# Shaping a minibinder against a polyketide cyclase

The target, a polyketide cyclase from Gordonia phthalatica: MSANVIRTTALSRDAAWQAVSDHADIVNWAPRTNVELTPSTGDDPNGVGAVRRISGLLLPATIVERVTEFTPTERLSYAAEAGVPFRNYEATIVLRDRADGGTEVAWSATADGRFPGDDVLLRGLVLGLQTLLGRRMSAIAKAGGAQS

The starting binder, 81 residues long: QEPFEYHFSYGGLGINNVFLPDDDDDDDMAEAIAEAIEFFDDVRKLLLKYPGKDEAIKFLDSFVNMFYEVAEDDADDDDDD

Predicted complex (target, then binder):
């Protein structure tokens, strides 16, 4: 089963990438959370092999996700290892330039089907994540003023 | 103008109605959060029709509570400080 939610932002692709790829920044768009990052051994601590452990007062279990693809300004992929009600959850965020100078943000996910309605839950999750990320990107754009 | 619709649950789901808040339009962001909460309530009602979904419902409820926190924080900026 799969979900794909597409959104736009006025941020440049570089600025949108900073918001997407800074795993520690999740605390600023997922309320009441903490993030523990085991950094990648590569050039970027957020890159392939990084593991983010997301916990929080509102979460029933710690979410554990591993970065599987990391192409700066273009593509981030990750796989859930714990804390989500899906089997083999994998997700990808792709950034593309828009003609108007903003950025298209495509957030997709796949998981194995396990029960009736799990596809709706997966779609709701990805929609919700895009909404929270969109709110964060809007806040970044406003804090920067017209500097983009 | 017909607004912002969540059609994400209609069959096969590529997302047909991407809500696209402009960075200049805070009212659209607040509406997007409220619409997401309503959509999650519909998802919850669907999951309740099937036994053995307790962990999925707990996960969904936790995620919805994050949206309530976001909506309250945006309505009352004094609490964000």
């Amino acid at each position: 089963m799969s979900a794909n939610v597409i959104r736009t932002t006025a941020l440049s692709r570089d600025a949108a990438w900073q918001a997407v790829s800074d795993h520690a920044d999740i605390v600023n768009w997922a309320p009441r959370t903490n993030v523990e990052l085991t950094p990648s051994t590569g050039d970027d601590p957020n890159g392939v092999g990084a593991v983010r452990r997301i916990s929080g007062l509102l979460l029933p279990a710690t979410i554990v996700e591993r970065v599987t693809e990391f192409t700066p300004t273009e593509r981030l992929s990750y796989a859930a290892e714990a804390g989500v009600p899906f089997r083999n959850y994998e997700a990808t965020i792709v950034l593309r330039d828009r003609a108007d100078g903003g950025t298209e943000v495509a957030w997709s996910a796949t998981a194995d089907g396990r029960f009736p309605g799990d596809d709706v839950l997966l779609r709701g999750l990805v929609l919700g994540l895009q909404t929270l990320l969109g709110r964060r990107m809007s806040a970044i754009a406003k804090a920067g003023g017209a500097q983009s | 103008q017909e607004p912002f619709e969540y059609h994400f649950s209609y069959g096969g789901l590529g997302i047909n109605n991407v809500f696209l808040p402009d960075d200049d339009d805070d009212d659209d962001m607040a509406e997007a959060i409220a619409e997401a909460i309503e959509f999650f309530d519909d998802v919850r009602k669907l999951l309740l029709k099937y036994p053995g979904k307790d962990e999925a419902i707990k996960f969904l409820d936790s995620f919805v509570n994050m949206f309530y926190e976001v909506a309250e924080d945006d309505a009352d900026d004094d609490d964000d400080d």

The site spans a target helix running from V120 to S138, a strand from N4 to T9, and loops around P31, L58, P85 and F115. The binder meets it with two helices and a strand. All structures and outcomes here come from computation, not experiment.

Each design makes several binder replacements together, so individual effects remain inferences. The current lead, initially the starting binder, changes only when a design beats it.

## The binder's helices

Would F63→M, E69→M and V70→Y disrupt binding? F63 lies against target L125, L129 and L132, E69 forms a salt bridge with target R32, and V70 touches target P31 and R135. Yes, weaker binding is predicted. No reliable pose emerges, but losing a charge pair and crowding position 70 are plausible costs.

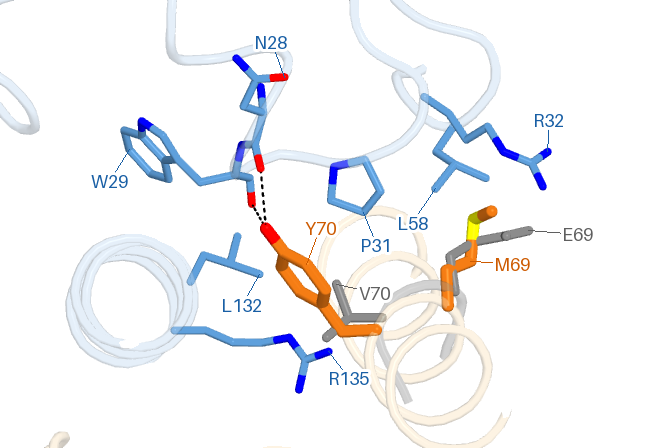
V70→Y and E69→M near target P31, R32 and R135, with old side chains gray, new ones orange and target residues blue. In every panel, a dashed line is a polar contact in that particular model; only those that persist from model to model count as bonds in the text.

How would you describe the impact of F19→W, Y50→R and F67→K? F19 has no stable contact, Y50 touches target P116, and F67 covers target G128, T131 and L132. Strongly negative, the prediction says. The pose is uncertain, though lysine probably brings charge into a greasy patch.

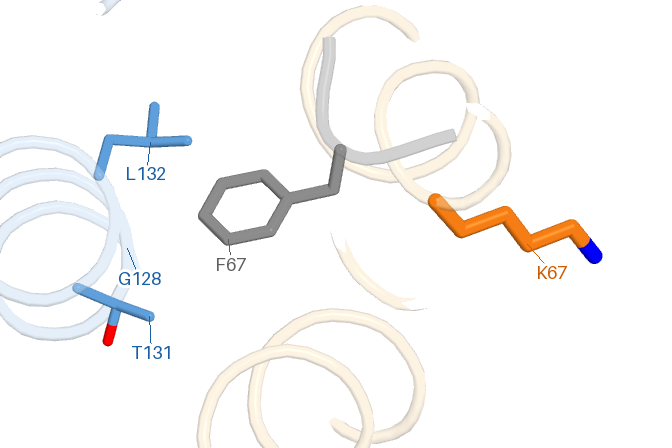
F67→K beside target G128, T131 and L132.

Are M29→Q, I33→W and Y50→L an upgrade? M29 rests against target G134 and R135, I33 grazes target T131 and R135, and Y50 meets target P116. No, they are a predicted downgrade. The complex cannot be placed confidently; tryptophan may be too bulky beside the target helix.

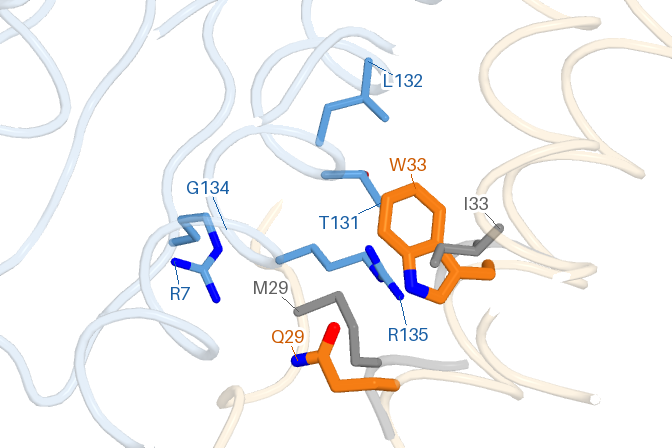
M29→Q and I33→W near target T131, G134 and R135.

## The strand and its surroundings

Are G14→N, I15→L and F19→N expected to increase affinity? Only I15 has a steady contact, a backbone hydrogen bond to target N4. No change is expected. That bond is absent with L15, and N19 just brushes target I6, while binder D22 gains a hydrogen bond to target T8, perhaps compensating.

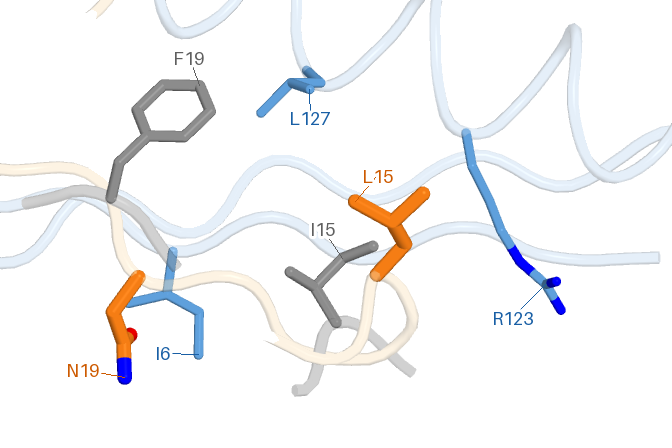
I15→L and F19→N near target I6, R123 and L127, with the old binder overlaid on the new pose.

Would D23→A, I33→L and K53→Y disrupt binding? D23 skims target T9, A10 and S138, I33 grazes target T131 and R135, and K53 touches target F115. No, predicted binding improves greatly, and this becomes the current lead. A23 meets target G134, L33 settles against target G128, T131 and L132, and Y53 spans target F115 and P116. Closer nonpolar packing probably helps, since glycines leave room on a helix surface for an approaching side chain.

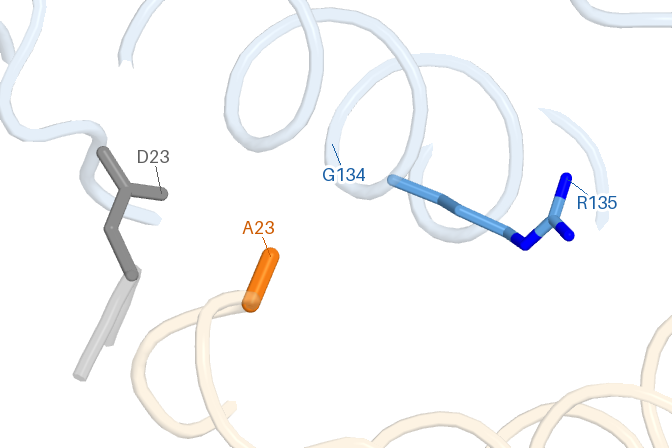
D23→A by target G134 and R135, with the old binder overlaid on the new pose.

What is the impact of N16→D, V18→I and F39→Y? N16 brushes target N4 and R123, V18 pairs its backbone with target N4 and I6 while touching V5, and F39 covers target V120, G124 and L127. Positive, by prediction, so all three enter the current lead. Each now engages target R123: D16 through a salt bridge, I18 and Y39 through packing. Arginine offers both a charged tip and a nonpolar stem, and using both may explain the gain.

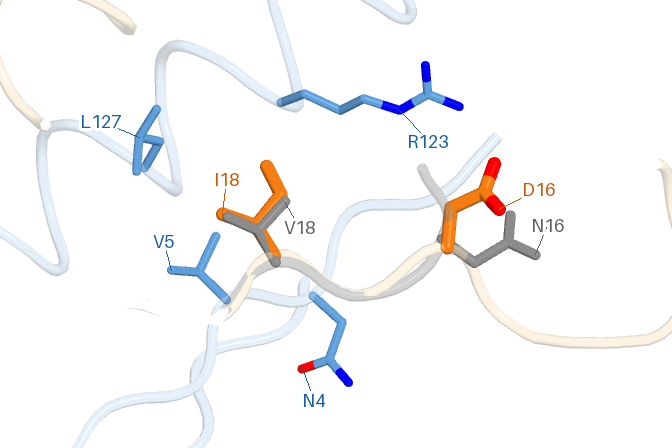
V18→I and N16→D beside target N4, V5 and R123.

## Along the target helix

Do A32→T, E35→L and V70→M upgrade the current lead? A32 touches target T131, E35 target L127, and V70 target P31, L132 and R135. No, the model suggests a sideways move. The new side chains keep the same partners, so their extra nonpolar surface apparently adds little.

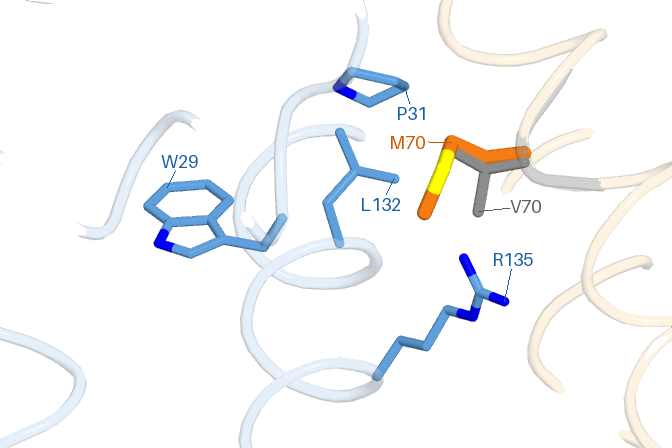
V70→M among target P31, L132 and R135.

Should D16→S, L33→M and F67→Y increase affinity? D16 pairs with target R123, L33 touches target T131, and F67 meets target G128 and L132. No, a decrease is expected. S16 bonds to the backbone of target N4 but loses the salt bridge, a likely cost. M33 adds target L132, and Y67 keeps the old partners, though its hydroxyl may suit them poorly.

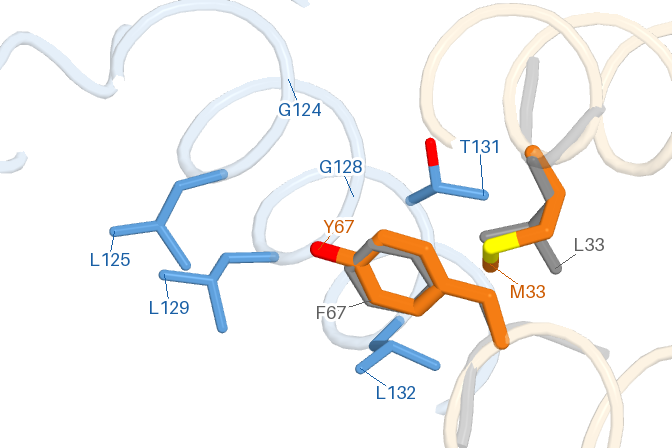
F67→Y and L33→M near target G128, T131 and L132.

Would D22→E, M29→L, E35→M and F40→K disrupt binding? D22 hydrogen-bonds to target T8, M29 touches target T131 and R135, E35 meets target L127, and F40 covers target L121, G124 and L125. Yes, severe disruption is predicted. No dependable pose results, but burying lysine among leucines is a likely cause.

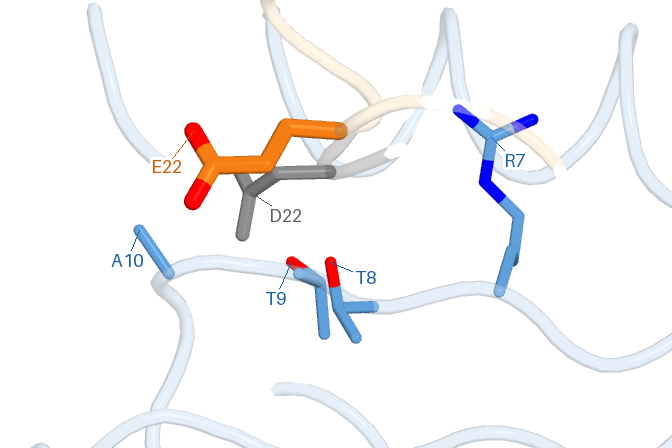
D22→E beside target R7, T8 and T9.

## The target's loops and neighbouring patches

How would you describe the impact of I18→D, A32→F and F59→E? I18 lines the target strand and R123, A32 touches target T131, and F59 nestles among target I63, V84, P85 and L125. Very negative, the computation suggests. The binder's placement is unresolved; carboxylates at 18 and 59 would probably shed water without regaining the lost packing.

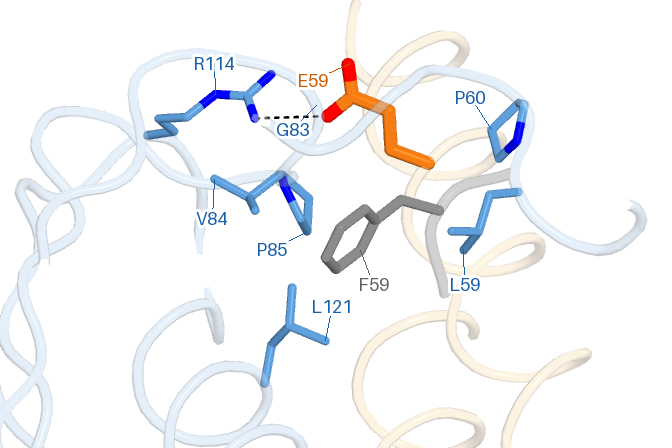
F59→E near target P60, V84 and P85.

Are Y39→F, F59→A, L60→F and S62→N an upgrade? Y39 covers target V120, R123, G124 and L127, F59 sits by target V84 and P85, L60 touches target L121, and S62 hydrogen-bonds to the backbone of target L58 and L59. No, they are a large predicted downgrade. Without a trustworthy pose the cause is unclear, though alanine would leave much of the space at 59 empty.

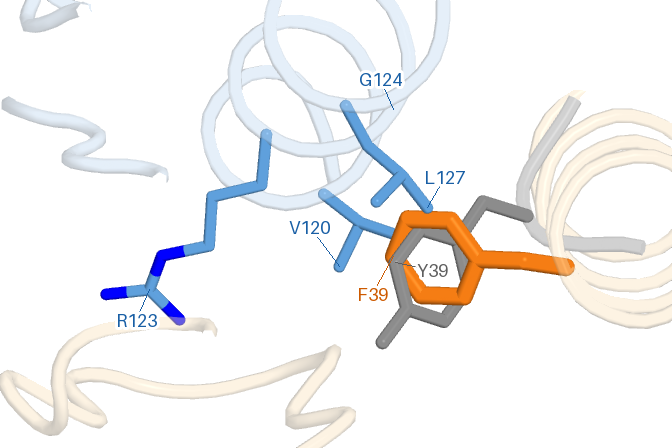
Y39→F beside target V120, R123, G124 and L127.

Are I15→S, D24→S, M29→N and F40→L expected to raise affinity? I15 now has no stable contact, D24 hydrogen-bonds to target A10 and S138, M29 touches target T131 and R135, and F40 covers target L121, G124 and L125. Yes, an increase is expected, making this the current lead. S15 stays free and S24 loses those bonds, but N29 gains a hydrogen bond to target R7. That may help, while L40 keeps a nonpolar surface against target L121 and G124.

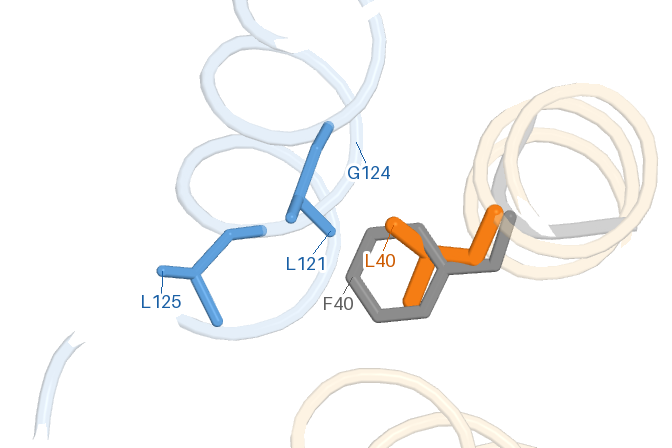
F40→L against target L121, G124 and L125.

## The rim and the second binder helix

Would F19→T, N65→P and D74→I disrupt binding? F19 touches target I6, N65 meets target L58, and D74 forms a salt bridge with target R135. No, predicted binding looks undisturbed. T19 loosens its contact, P65 keeps its partner, and I74 still touches the arginine. Binder D26 takes over the salt bridge, possibly masking the loss.

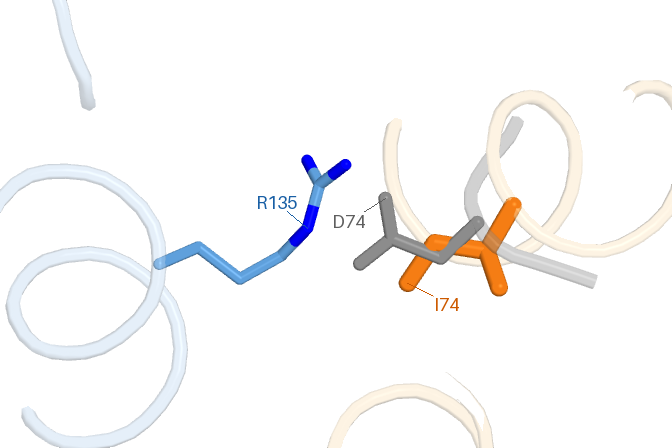
D74→I beside target R135.

What impact do N29→Q, A56→M and F59→L have? N29 bonds to target R7, A56 grazes target P85, and F59 contacts target P60, I63, V84, P85 and L125. Negative, by prediction. M56 reaches target P85 and F115, but Q29 trades R7 for target R135, and L59 retains only the prolines. Leucine seems too small here, despite being hydrophobic.

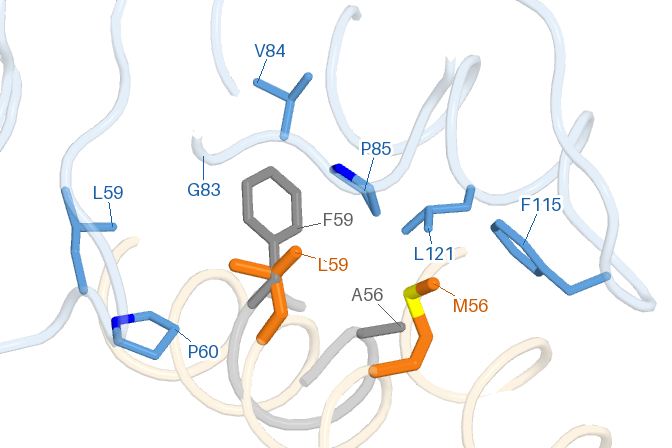
F59→L and A56→M near target P60, V84, P85 and F115.

Are I18→V, N29→D, S62→D and F63→E an upgrade? I18 touches target V5 and R123, N29 bonds to target R7, S62 bonds to the target's loop backbone, and F63 contacts target L59, I63 and L125. No, the model gives a downgrade. D29 gains a salt bridge with R7, but V18 loses R123, D62 loses the hydrogen bonds, and E63 keeps only L125. The new charge pair apparently cannot repay those losses.

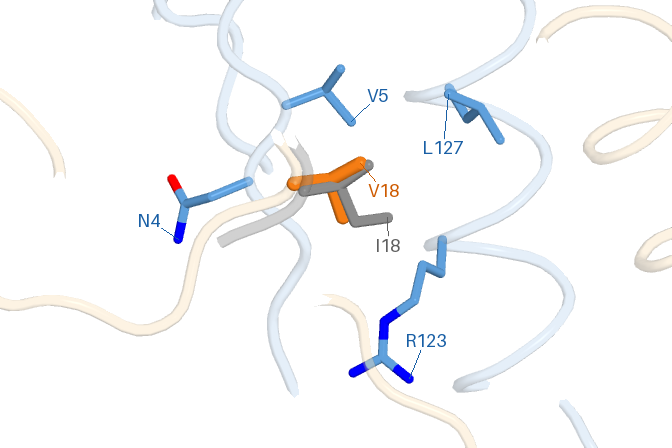
I18→V beside target N4, V5 and R123.

Should E35→K, E55→S and E69→D increase affinity? E35 touches target L127, E55 skims target P60, and E69 pairs with target R32. No change is expected. All keep their partners, suggesting that charge matters little at 35 and that the shorter acid suffices at 69.

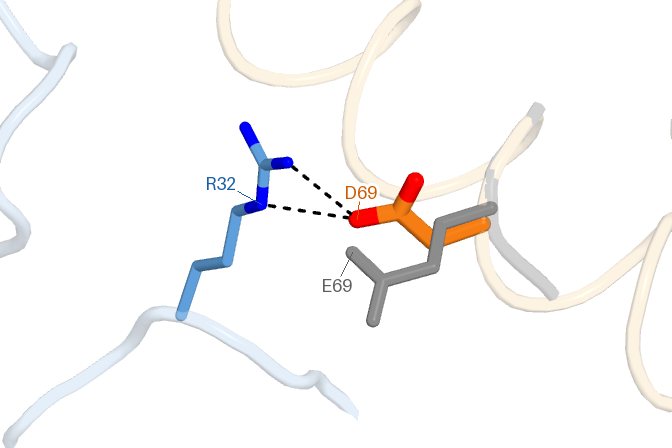
E69→D beside target R32.

## What this target wants

The best design carries I15→S, N16→D, V18→I, D23→A, D24→S, M29→N, I33→L, F39→Y, F40→L and K53→Y. It is predicted to bind far better than the start, with a confidently modelled interface.

Its sequence: QEPFEYHFSYGGLGSDNIFLPDASDDDDNAEALAEAIEYLDDVRKLLLKYPGYDEAIKFLDSFVNMFYEVAEDDADDDDDD

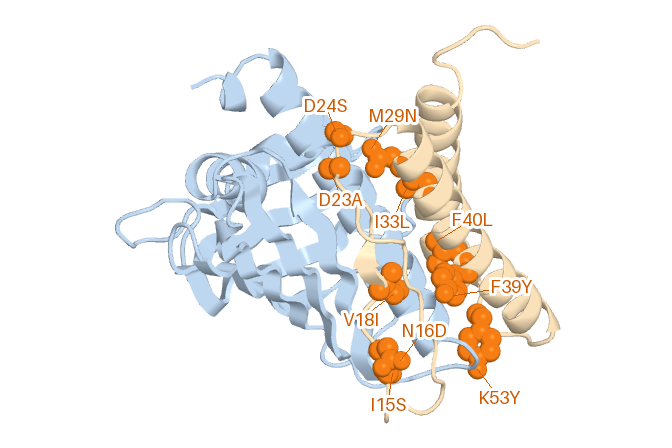
The whole final complex, with the target pale blue, the binder pale orange, and side chains that differ from the start as orange spheres.

The predictions favor a nonpolar core. Binder L33, Y39 and L40 cover the target helix, phenylalanines at 59, 63 and 67 span that helix and neighbouring loops, and Y53 meets target F115 and P116. Alongside, binder I18, L20 and A23 pair their backbones with the target strand.

At the edges, they favor small, well-placed polar groups: N29 for target R7, S62 for the target's L58–L59 backbone, an acid at 69 for target R32, and probably D16 for target R123, although that bridge is not evident in the final model. Binder positions 15, 35, 55, 65 and 74 appear more forgiving.

They argue against charges at 18, 40, 59, 63 or 67, smaller side chains at 59, and bulky aromatics at 32, 33 or 70, though each was tried only alongside other replacements.